Researcher: The target is a DNA-binding helix-turn-helix protein from Bacillota.

Target sequence: MININKLKKEIALNNLSIEELSEKIGIDKSTFYRRLESNGKKFTIEEVIKIANVLNLDRKKVDSIFFDITVA

Starting binder: SQNYTYAELEEALIPDASAEDAEKGKERYGILIDYLKKNAKKYSKDTLKSLLKAIKEWKKLAKKLLKKAKKREAKEAKAAQ

Structure prediction before any mutation:
């Protein structure tokens, strides 16, 4: 499960707009917004890897944002 | 070699994943590990380390879930006879 609120917070902490981050990872801004609206379910793993690289996320942030898998 | 969605990767990591889904996840995580190793110069050293460790842990979990699923499905098949 992707934590969209933590992702948005981390983007802001990196002084990036959604448009700037979209450009850096090679997708359209409209595509990025659709990813956010679907709670990140439609992000591809390549997109996730690129985002983590651009934001220079440490292990804890990678886990808490992109890989917080919870058992129901 | 396919670029999987996040939803497709989650199928392997639920507690009651099927043997088929756990096997797919194990394979997909292996492919991602190989991709990151082959493309290491494209990423920061710290980010690469973090991603590799995280994906390796998920591959371990998928292997564990595959074992559980095979045992569960064998019991179910036997009970259906």
């Amino acid at each position: 499960m992707i934590n969209i609120n933590k992702l948005k917070k981390e983007i802001a902490l990196n002084n990036l707009s959604i448009e700037e981050l979209s450009e850096k990872i090679g997708i359209d801004k409209s595509t990025f917004y659709r990813r956010l609206e679907s709670n990140g379910k439609k992000f591809t793993i390549e997109e996730v890897i690129k985002i983590a690289n651009v934001l220079n996320l440490d292990r804890k942030k990678v886990d808490s944002i992109f890989f917080d898998i919870t058992v129901a | 070699s396919q670029n999987y969605t996040y939803a497709e990767l989650e199928e392997a990591l639920i507690p009651d994943a099927s043997a088929e889904d756990a096997e797919k996840g194990k394979e997909r995580y292996g492919i991602l590990i190989d991709y990151l190793k082959k493309n290491a110069k494209k990423y920061s050293k710290d980010t690469l380390k973090s991603l590799l460790k995280a994906i390796k842990e998920w591959k371990k979990l998928a292997k564990k879930l595959l074992k559980k699923a095979k045992k569960r499905e064998a019991k179910e098949a036997k009970a259906a006879q």

Modeller: Every structure and binding effect discussed here is computed, not measured.

Researcher: Does Glu10 to Ile, in the binder's first helix, do anything to binding?

Modeller: Yes, it weakens predicted binding. Glu10 hydrogen-bonds to the backbone of target Met1, which isoleucine's hydrocarbon side chain cannot do. That may be the cost, though the new design has no reliable pose to confirm it.

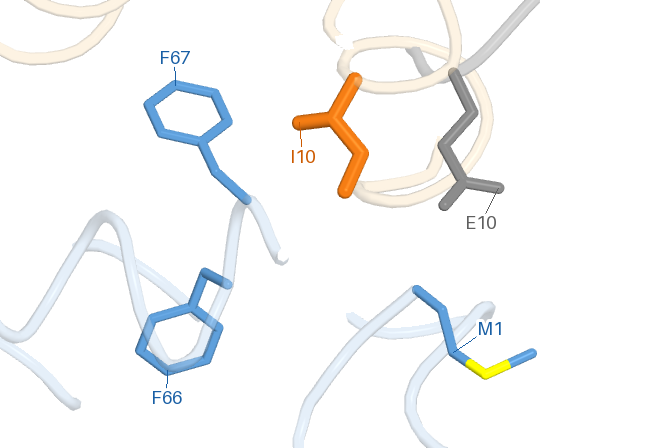
Binder Glu10 to Ile, with the old side chain gray, the new one orange, and target Met1, Phe66 and Phe67 blue. In every panel, a dashed line is a polar contact in that particular model; only those that persist from model to model count as bonds in the text.

Researcher: Which way does binding move with Asn3 to His, in the binder's opening loop?

Modeller: Downward, in the prediction. Asn3 only grazes target Thr44 and Glu46, and the histidine design cannot be placed with confidence, so the contacts leave the loss unexplained.

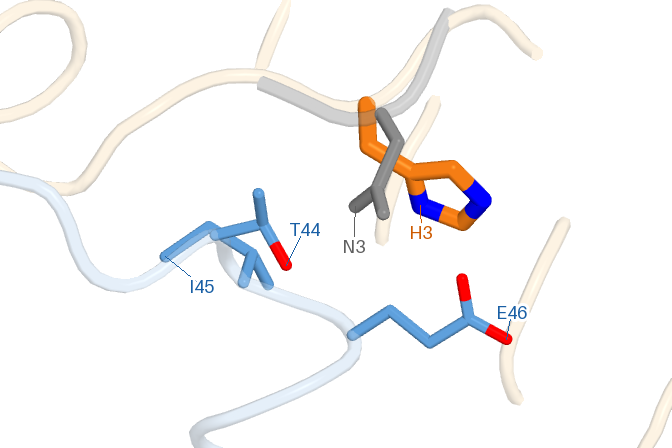
Binder Asn3 to His, beside target Thr44, Ile45 and Glu46.

Researcher: How does Ala54 to Glu, in the binder's third helix, fare against the parent?

Modeller: It is predicted to fare worse. Ala54 lies just within reach of target Arg59, Val62 and Asp63. The new pose is uncertain, but a longer side chain may not fit there, and the aspartate could repel another acid.

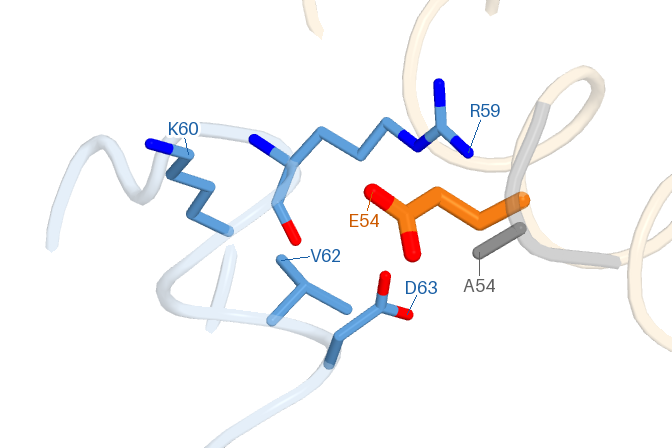
Binder Ala54 to Glu, with target Arg59, Lys60, Val62 and Asp63.

Researcher: Does Leu13 to Met, in the loop after the first helix, reduce the binder's hold?

Modeller: No, the predicted hold becomes much firmer, and this design becomes the parent. Leucine brushes target Ile69, while methionine brushes target Ala72. Elsewhere, binder Tyr4, Thr5 and Ser50 gain packing against target Ile45, Lys42 and Val62, respectively. The flexible, unbranched methionine may let the binder settle better, but its own contact hardly explains so large a gain.

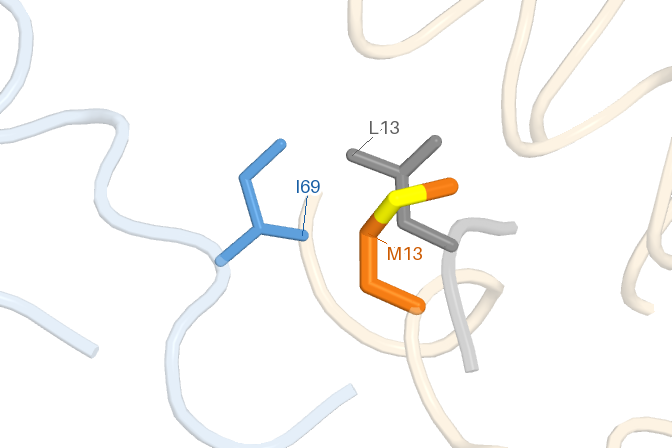
Binder Leu13 to Met, near target Ile69.

Researcher: Is binding impaired by Lys42 to Ser, in the binder's second helix?

Modeller: Yes, severely, according to the prediction. This lysine scarcely reaches target Asn53, and the serine design has no dependable pose, so contacts say little. Serine favors helices less than lysine does, which could unsettle the binder's fold.

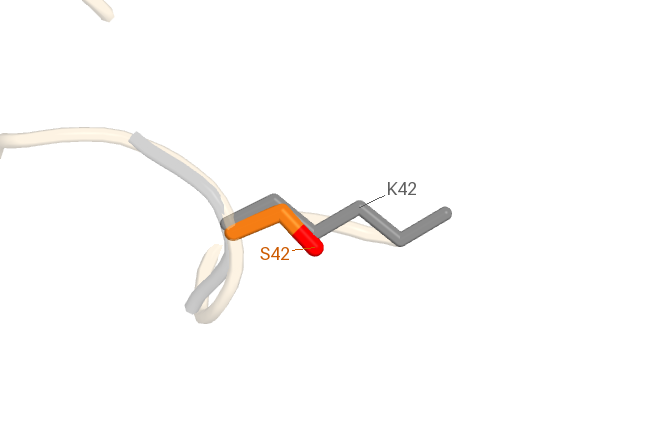
Binder Lys42 to Ser, with no target residue close enough to draw.

Researcher: Does Ile55 to Val, in the binder's third helix, have any effect?

Modeller: Yes, it greatly weakens computed binding. Ile55 rests against target Phe67. Valine is one carbon smaller and may fall short of that ring, although its placement is uncertain.

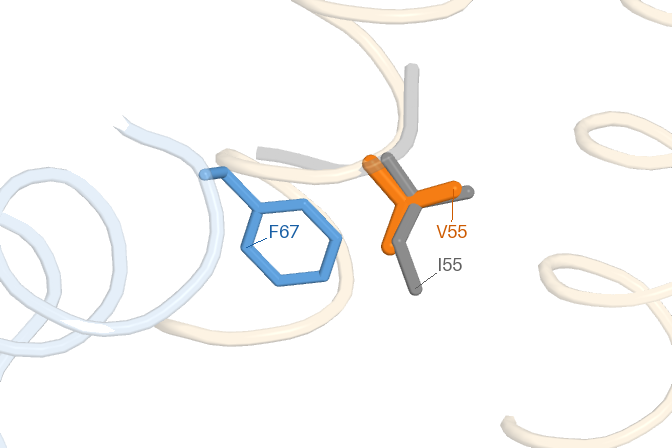
Binder Ile55 to Val, beside target Phe67.

Researcher: In which direction does Ser50 to Trp, in the same binder helix, take binding?

Modeller: Sharply downward, as modelled. Ser50 hydrogen-bonds to the backbone of target Arg59 and sits against both that residue and target Val62. No trustworthy pose emerges for tryptophan; its double ring probably cannot fit where a small hydroxyl reaches the backbone.

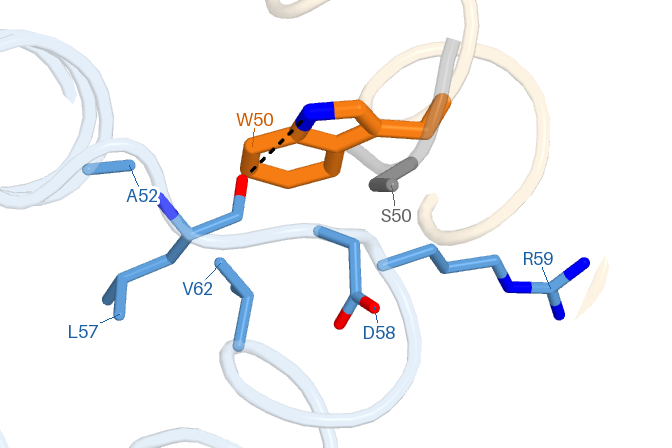
Binder Ser50 to Trp, among target Ala52, Leu57, Arg59 and Val62.

Researcher: How does Gln2 to Pro, in the binder's opening loop, compare with the parent?

Modeller: It fares better in the prediction and is carried forward. Glutamine skims target Ile45 and Glu46, and proline only Ile45. Binder Tyr4 and Thr5 also lose their packing against target Ile45 and Lys42, so contacts do not account for the gain. Proline restricts the backbone and perhaps makes the loop less costly to order.

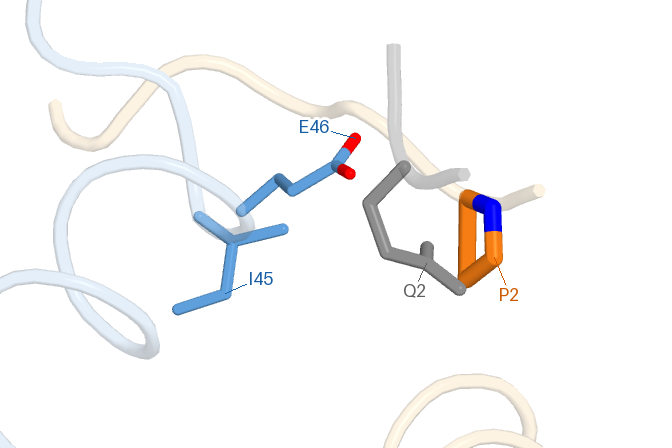
Binder Gln2 to Pro, near target Ile45 and Glu46.

Researcher: Does Ala7 to Gly, in the first helix, loosen the binder's hold?

Modeller: Yes, the modelled hold is much reduced. The backbone hydrogen bond with target Lys41 survives, but packing against that residue disappears with the methyl group. Binder Thr5 and Tyr6 pick up contacts with target Lys42 and Ile45, apparently too little to offset the lost packing and glycine's tendency to fray helices.

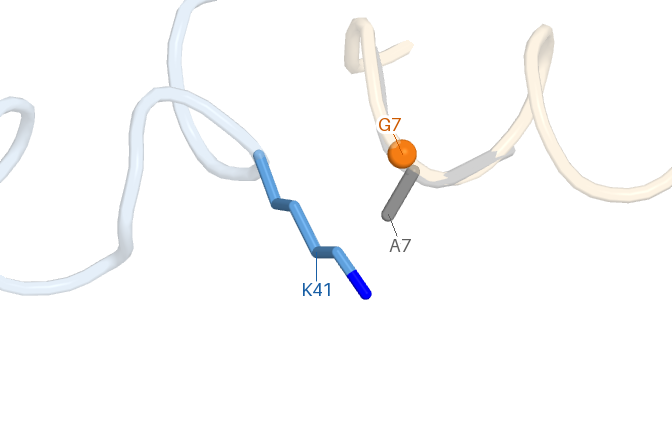
Binder Ala7 to Gly, beside target Lys41.

Researcher: Does binding suffer with Thr47 to Ile, in the binder's third helix?

Modeller: Yes, it is predicted to suffer. Isoleucine keeps threonine's contacts with target Ala52 and Asn53 and adds target Ile49. Some packing appears elsewhere too, but binder Tyr6 and Glu10 lose their hydrogen bonds to target Met1, and Tyr6 its packing against target Phe66. The extra bulk may shift the binder at their expense.

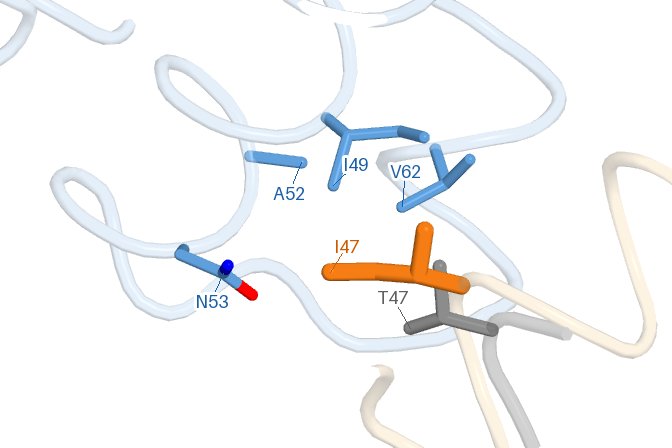
Binder Thr47 to Ile, with the old binder laid onto the new pose, near target Ile49, Ala52 and Asn53.

Researcher: Does Leu32 to Val, in the binder's second helix, change binding at all?

Modeller: Yes, it greatly strengthens predicted binding, making this the new parent. Both side chains lie against target Ile45, but now binder Pro2 also packs there, and binder Tyr35 meets target Ile49. A shorter hydrophobic side chain plausibly lets the binder draw closer to this target helix.

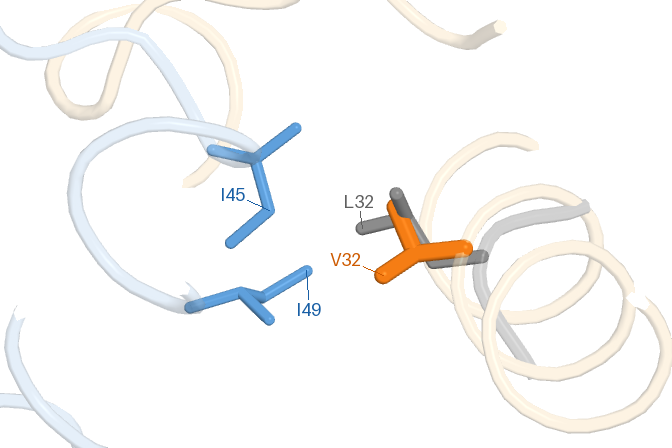
Binder Leu32 to Val, with target Ile45 and Ile49.

Researcher: Which way does binding go with Leu36 to Gly, a turn further along that binder helix?

Modeller: Steeply downward, by the prediction. Leucine covers target Ile49, whereas glycine makes no lasting contact. Binder Ser50 and Trp58 also lose hydrogen bonds to the target backbone, although binder Asn3 gains one. Removing the side chain probably leaves a gap in the hydrophobic packing and loosens the helix.

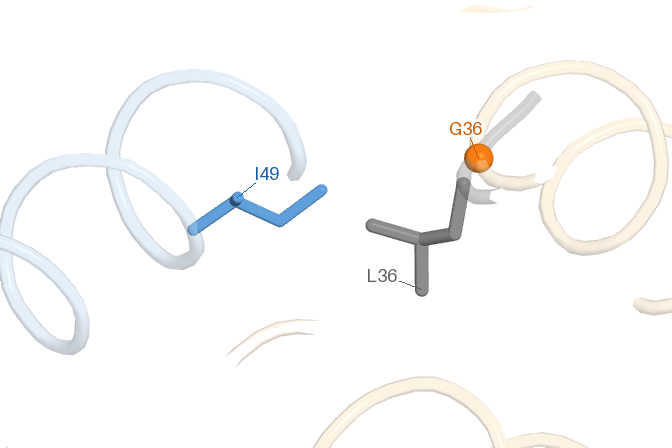
Binder Leu36 to Gly, beside target Ile49.

Researcher: How does Tyr43 to Arg fare, in the loop between the binder's second and third helices?

Modeller: Far worse than the parent, as computed. Tyrosine lies against target Ile49 and Asn53, while arginine finds no stable partner, and the backbone of binder Ser44 loses its hydrogen bond to Asn53. A flat ring seems to suit this partly hydrophobic surface better than a flexible, charged chain.

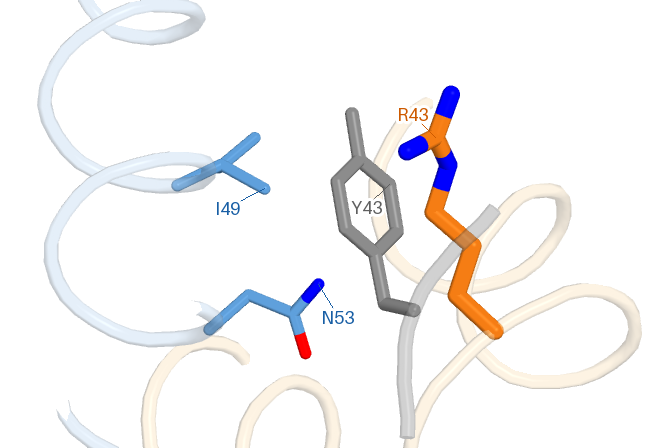
Binder Tyr43 to Arg, with target Ile49 and Asn53.

Researcher: Does Glu57 to Thr, in the third helix, reduce the binder's hold?

Modeller: No, the expected hold is about the same, and the parent stays. Glutamate only grazes target Arg59 and Ile69. Threonine hydrogen-bonds to that arginine, and binder Met13 gains packing against target Val71. The new bond may simply replace one to water, bringing little net benefit.

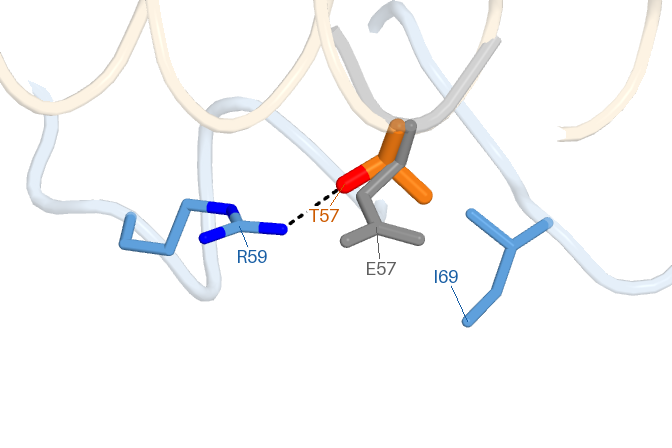
Binder Glu57 to Thr, near target Arg59 and Ile69.

Researcher: Is binding impaired by Tyr6 to Leu, in the binder's first helix?

Modeller: Yes, predicted binding is badly impaired. Tyrosine nestles among target Met1, Ile2, Lys41 and Phe66 and hydrogen-bonds to the backbones of Met1 and Phe66. Leucine keeps the main-chain bond with target Phe43 and touches target Ile2, Val48 and Phe67, but has no hydroxyl. Binder Pro2, Tyr35 and Leu51 lose packing too. This site appears to need a ring with a polar tip.

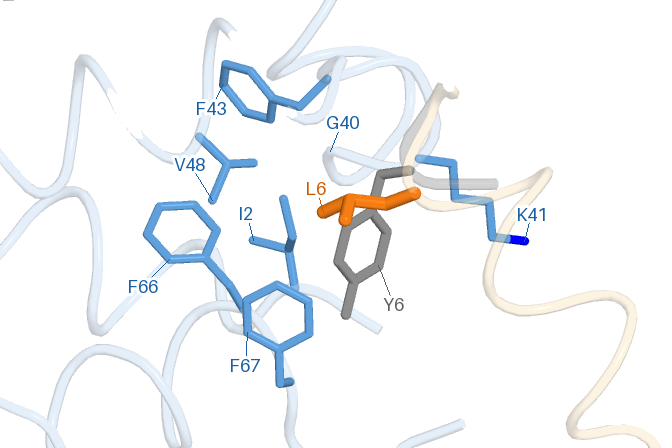
Binder Tyr6 to Leu, among target Ile2, Lys41, Phe43, Val48, Phe66 and Phe67.

Researcher: Does Leu65 to Val, in the binder's third helix, do anything to binding?

Modeller: Yes, it weakens it in the model. Neither residue touches the target steadily, so the contacts offer no explanation. Valine branches close to the backbone and may make the helix less stable.

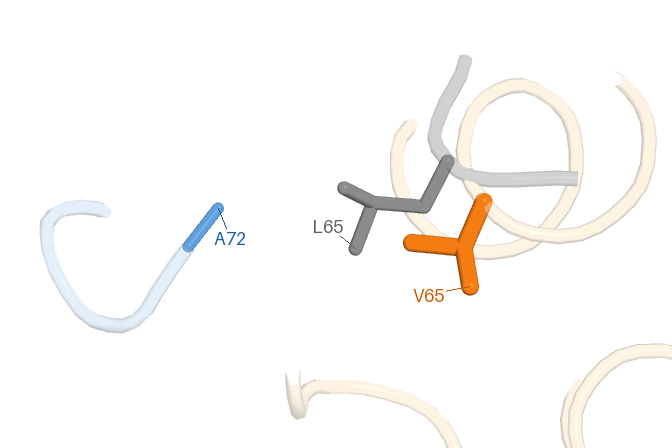
Binder Leu65 to Val, with target Ala72.

Researcher: What is the direction of any change with Trp58 to Phe, in the same binder helix?

Modeller: Predicted binding goes far down. Tryptophan packs against target Phe67 and hydrogen-bonds to its backbone. Phenylalanine keeps the packing and reaches target Ile69, but lacks the ring NH that donates the bond. That loss likely matters, though contacts also rearrange around binder Pro2, Asn3 and Tyr6.

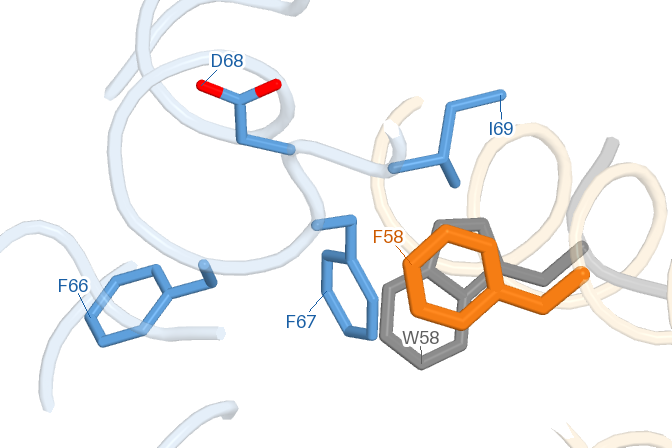
Binder Trp58 to Phe, beside target Phe66, Phe67, Asp68 and Ile69.

Researcher: How does Ala54 to Met, in the binder's third helix, fare against the parent?

Modeller: Much worse, in the prediction. In this parent alanine touches target Phe67, as does methionine. Binder Thr47 gains a hydrogen bond to the backbone of target Leu57, but binder Trp58 loses its bond to target Phe67, suggesting that the longer side chain nudges the helix out of position.

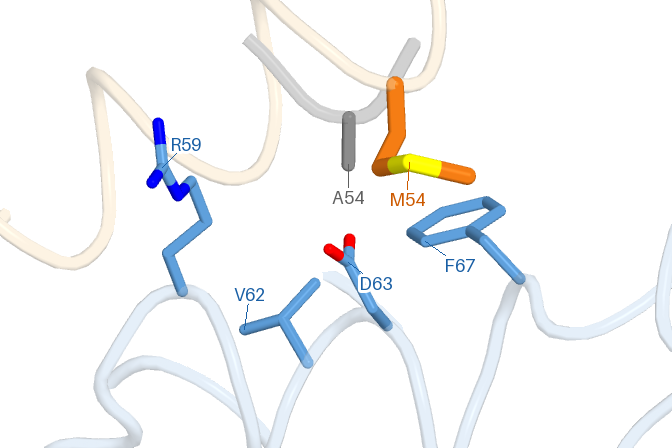
Binder Ala54 to Met, with target Arg59, Val62, Asp63 and Phe67.

Researcher: Does Ala54 to Ile reduce the binder's hold?

Modeller: Yes, the computed hold is greatly reduced. Isoleucine reaches target Arg59, Val62 and Asp63 as well as Phe67, and binder Asn3 gains hydrogen bonds to target Glu46. However, binder Pro2 and Val32 come away from target Ile45, and binder Tyr35 from target Ile49. With glutamate and methionine also unfavorable, limited room at position 54 is the likeliest shared cause.

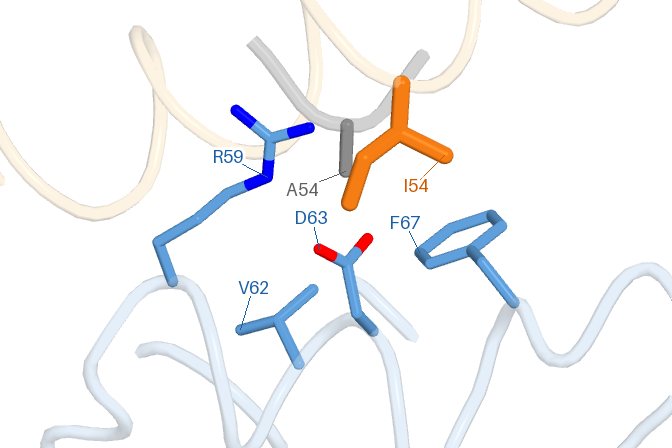
Binder Ala54 to Ile, with target Arg59, Val62, Asp63 and Phe67.

Researcher: Which design ranks best overall?

Modeller: The one carrying Gln2 to Pro, Leu13 to Met and Leu32 to Val, which is predicted to bind far better than the start and has a confidently modelled interface.

Its sequence: SPNYTYAELEEAMIPDASAEDAEKGKERYGIVIDYLKKNAKKYSKDTLKSLLKAIKEWKKLAKKLLKKAKKREAKEAKAAQ

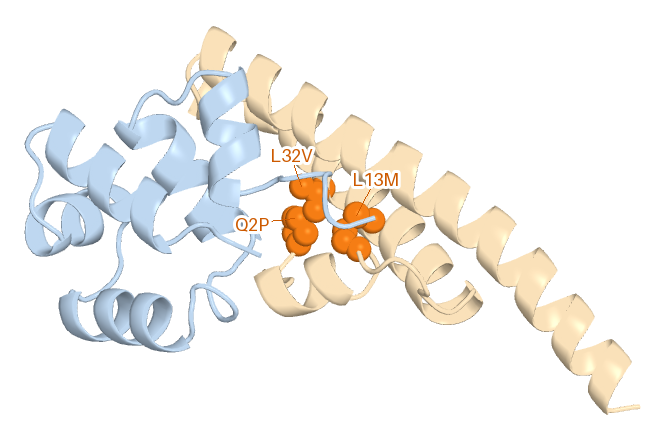
The whole final complex, with the target pale blue, the binder pale orange and side chains that differ from the start as orange spheres.

Researcher: What does this target want from a binder?

Modeller: The predictions favor close hydrophobic cover of the target helix bearing Ile45, Ile49 and Ala52. Binder Pro2, Leu9 and a compact Val32 meet target Ile45, while binder Tyr35, Leu36, Tyr43 and Leu51 surround target Ile49. They also favor aromatic side chains that can hydrogen-bond to the target backbone: binder Tyr6 at target Met1 and Phe66, and binder Trp58 at target Phe67. Binder Glu10 adds a polar link to target Met1, and binder Ile55 adds packing against target Phe67.

Where the chains come close, the preference is for small binder residues, namely Ala7, Thr47, Ser50 and Ala54. The predictions argue against added bulk at binder positions 47, 50 and 54, glycine at 7 or 36, arginine at 43, and giving up the hydrogen bonds of Tyr6 or Trp58 for packing alone. Even binder positions with little or no target contact deserve care, since the predictions favor methionine at 13 and keeping Asn3, Lys42 and Leu65.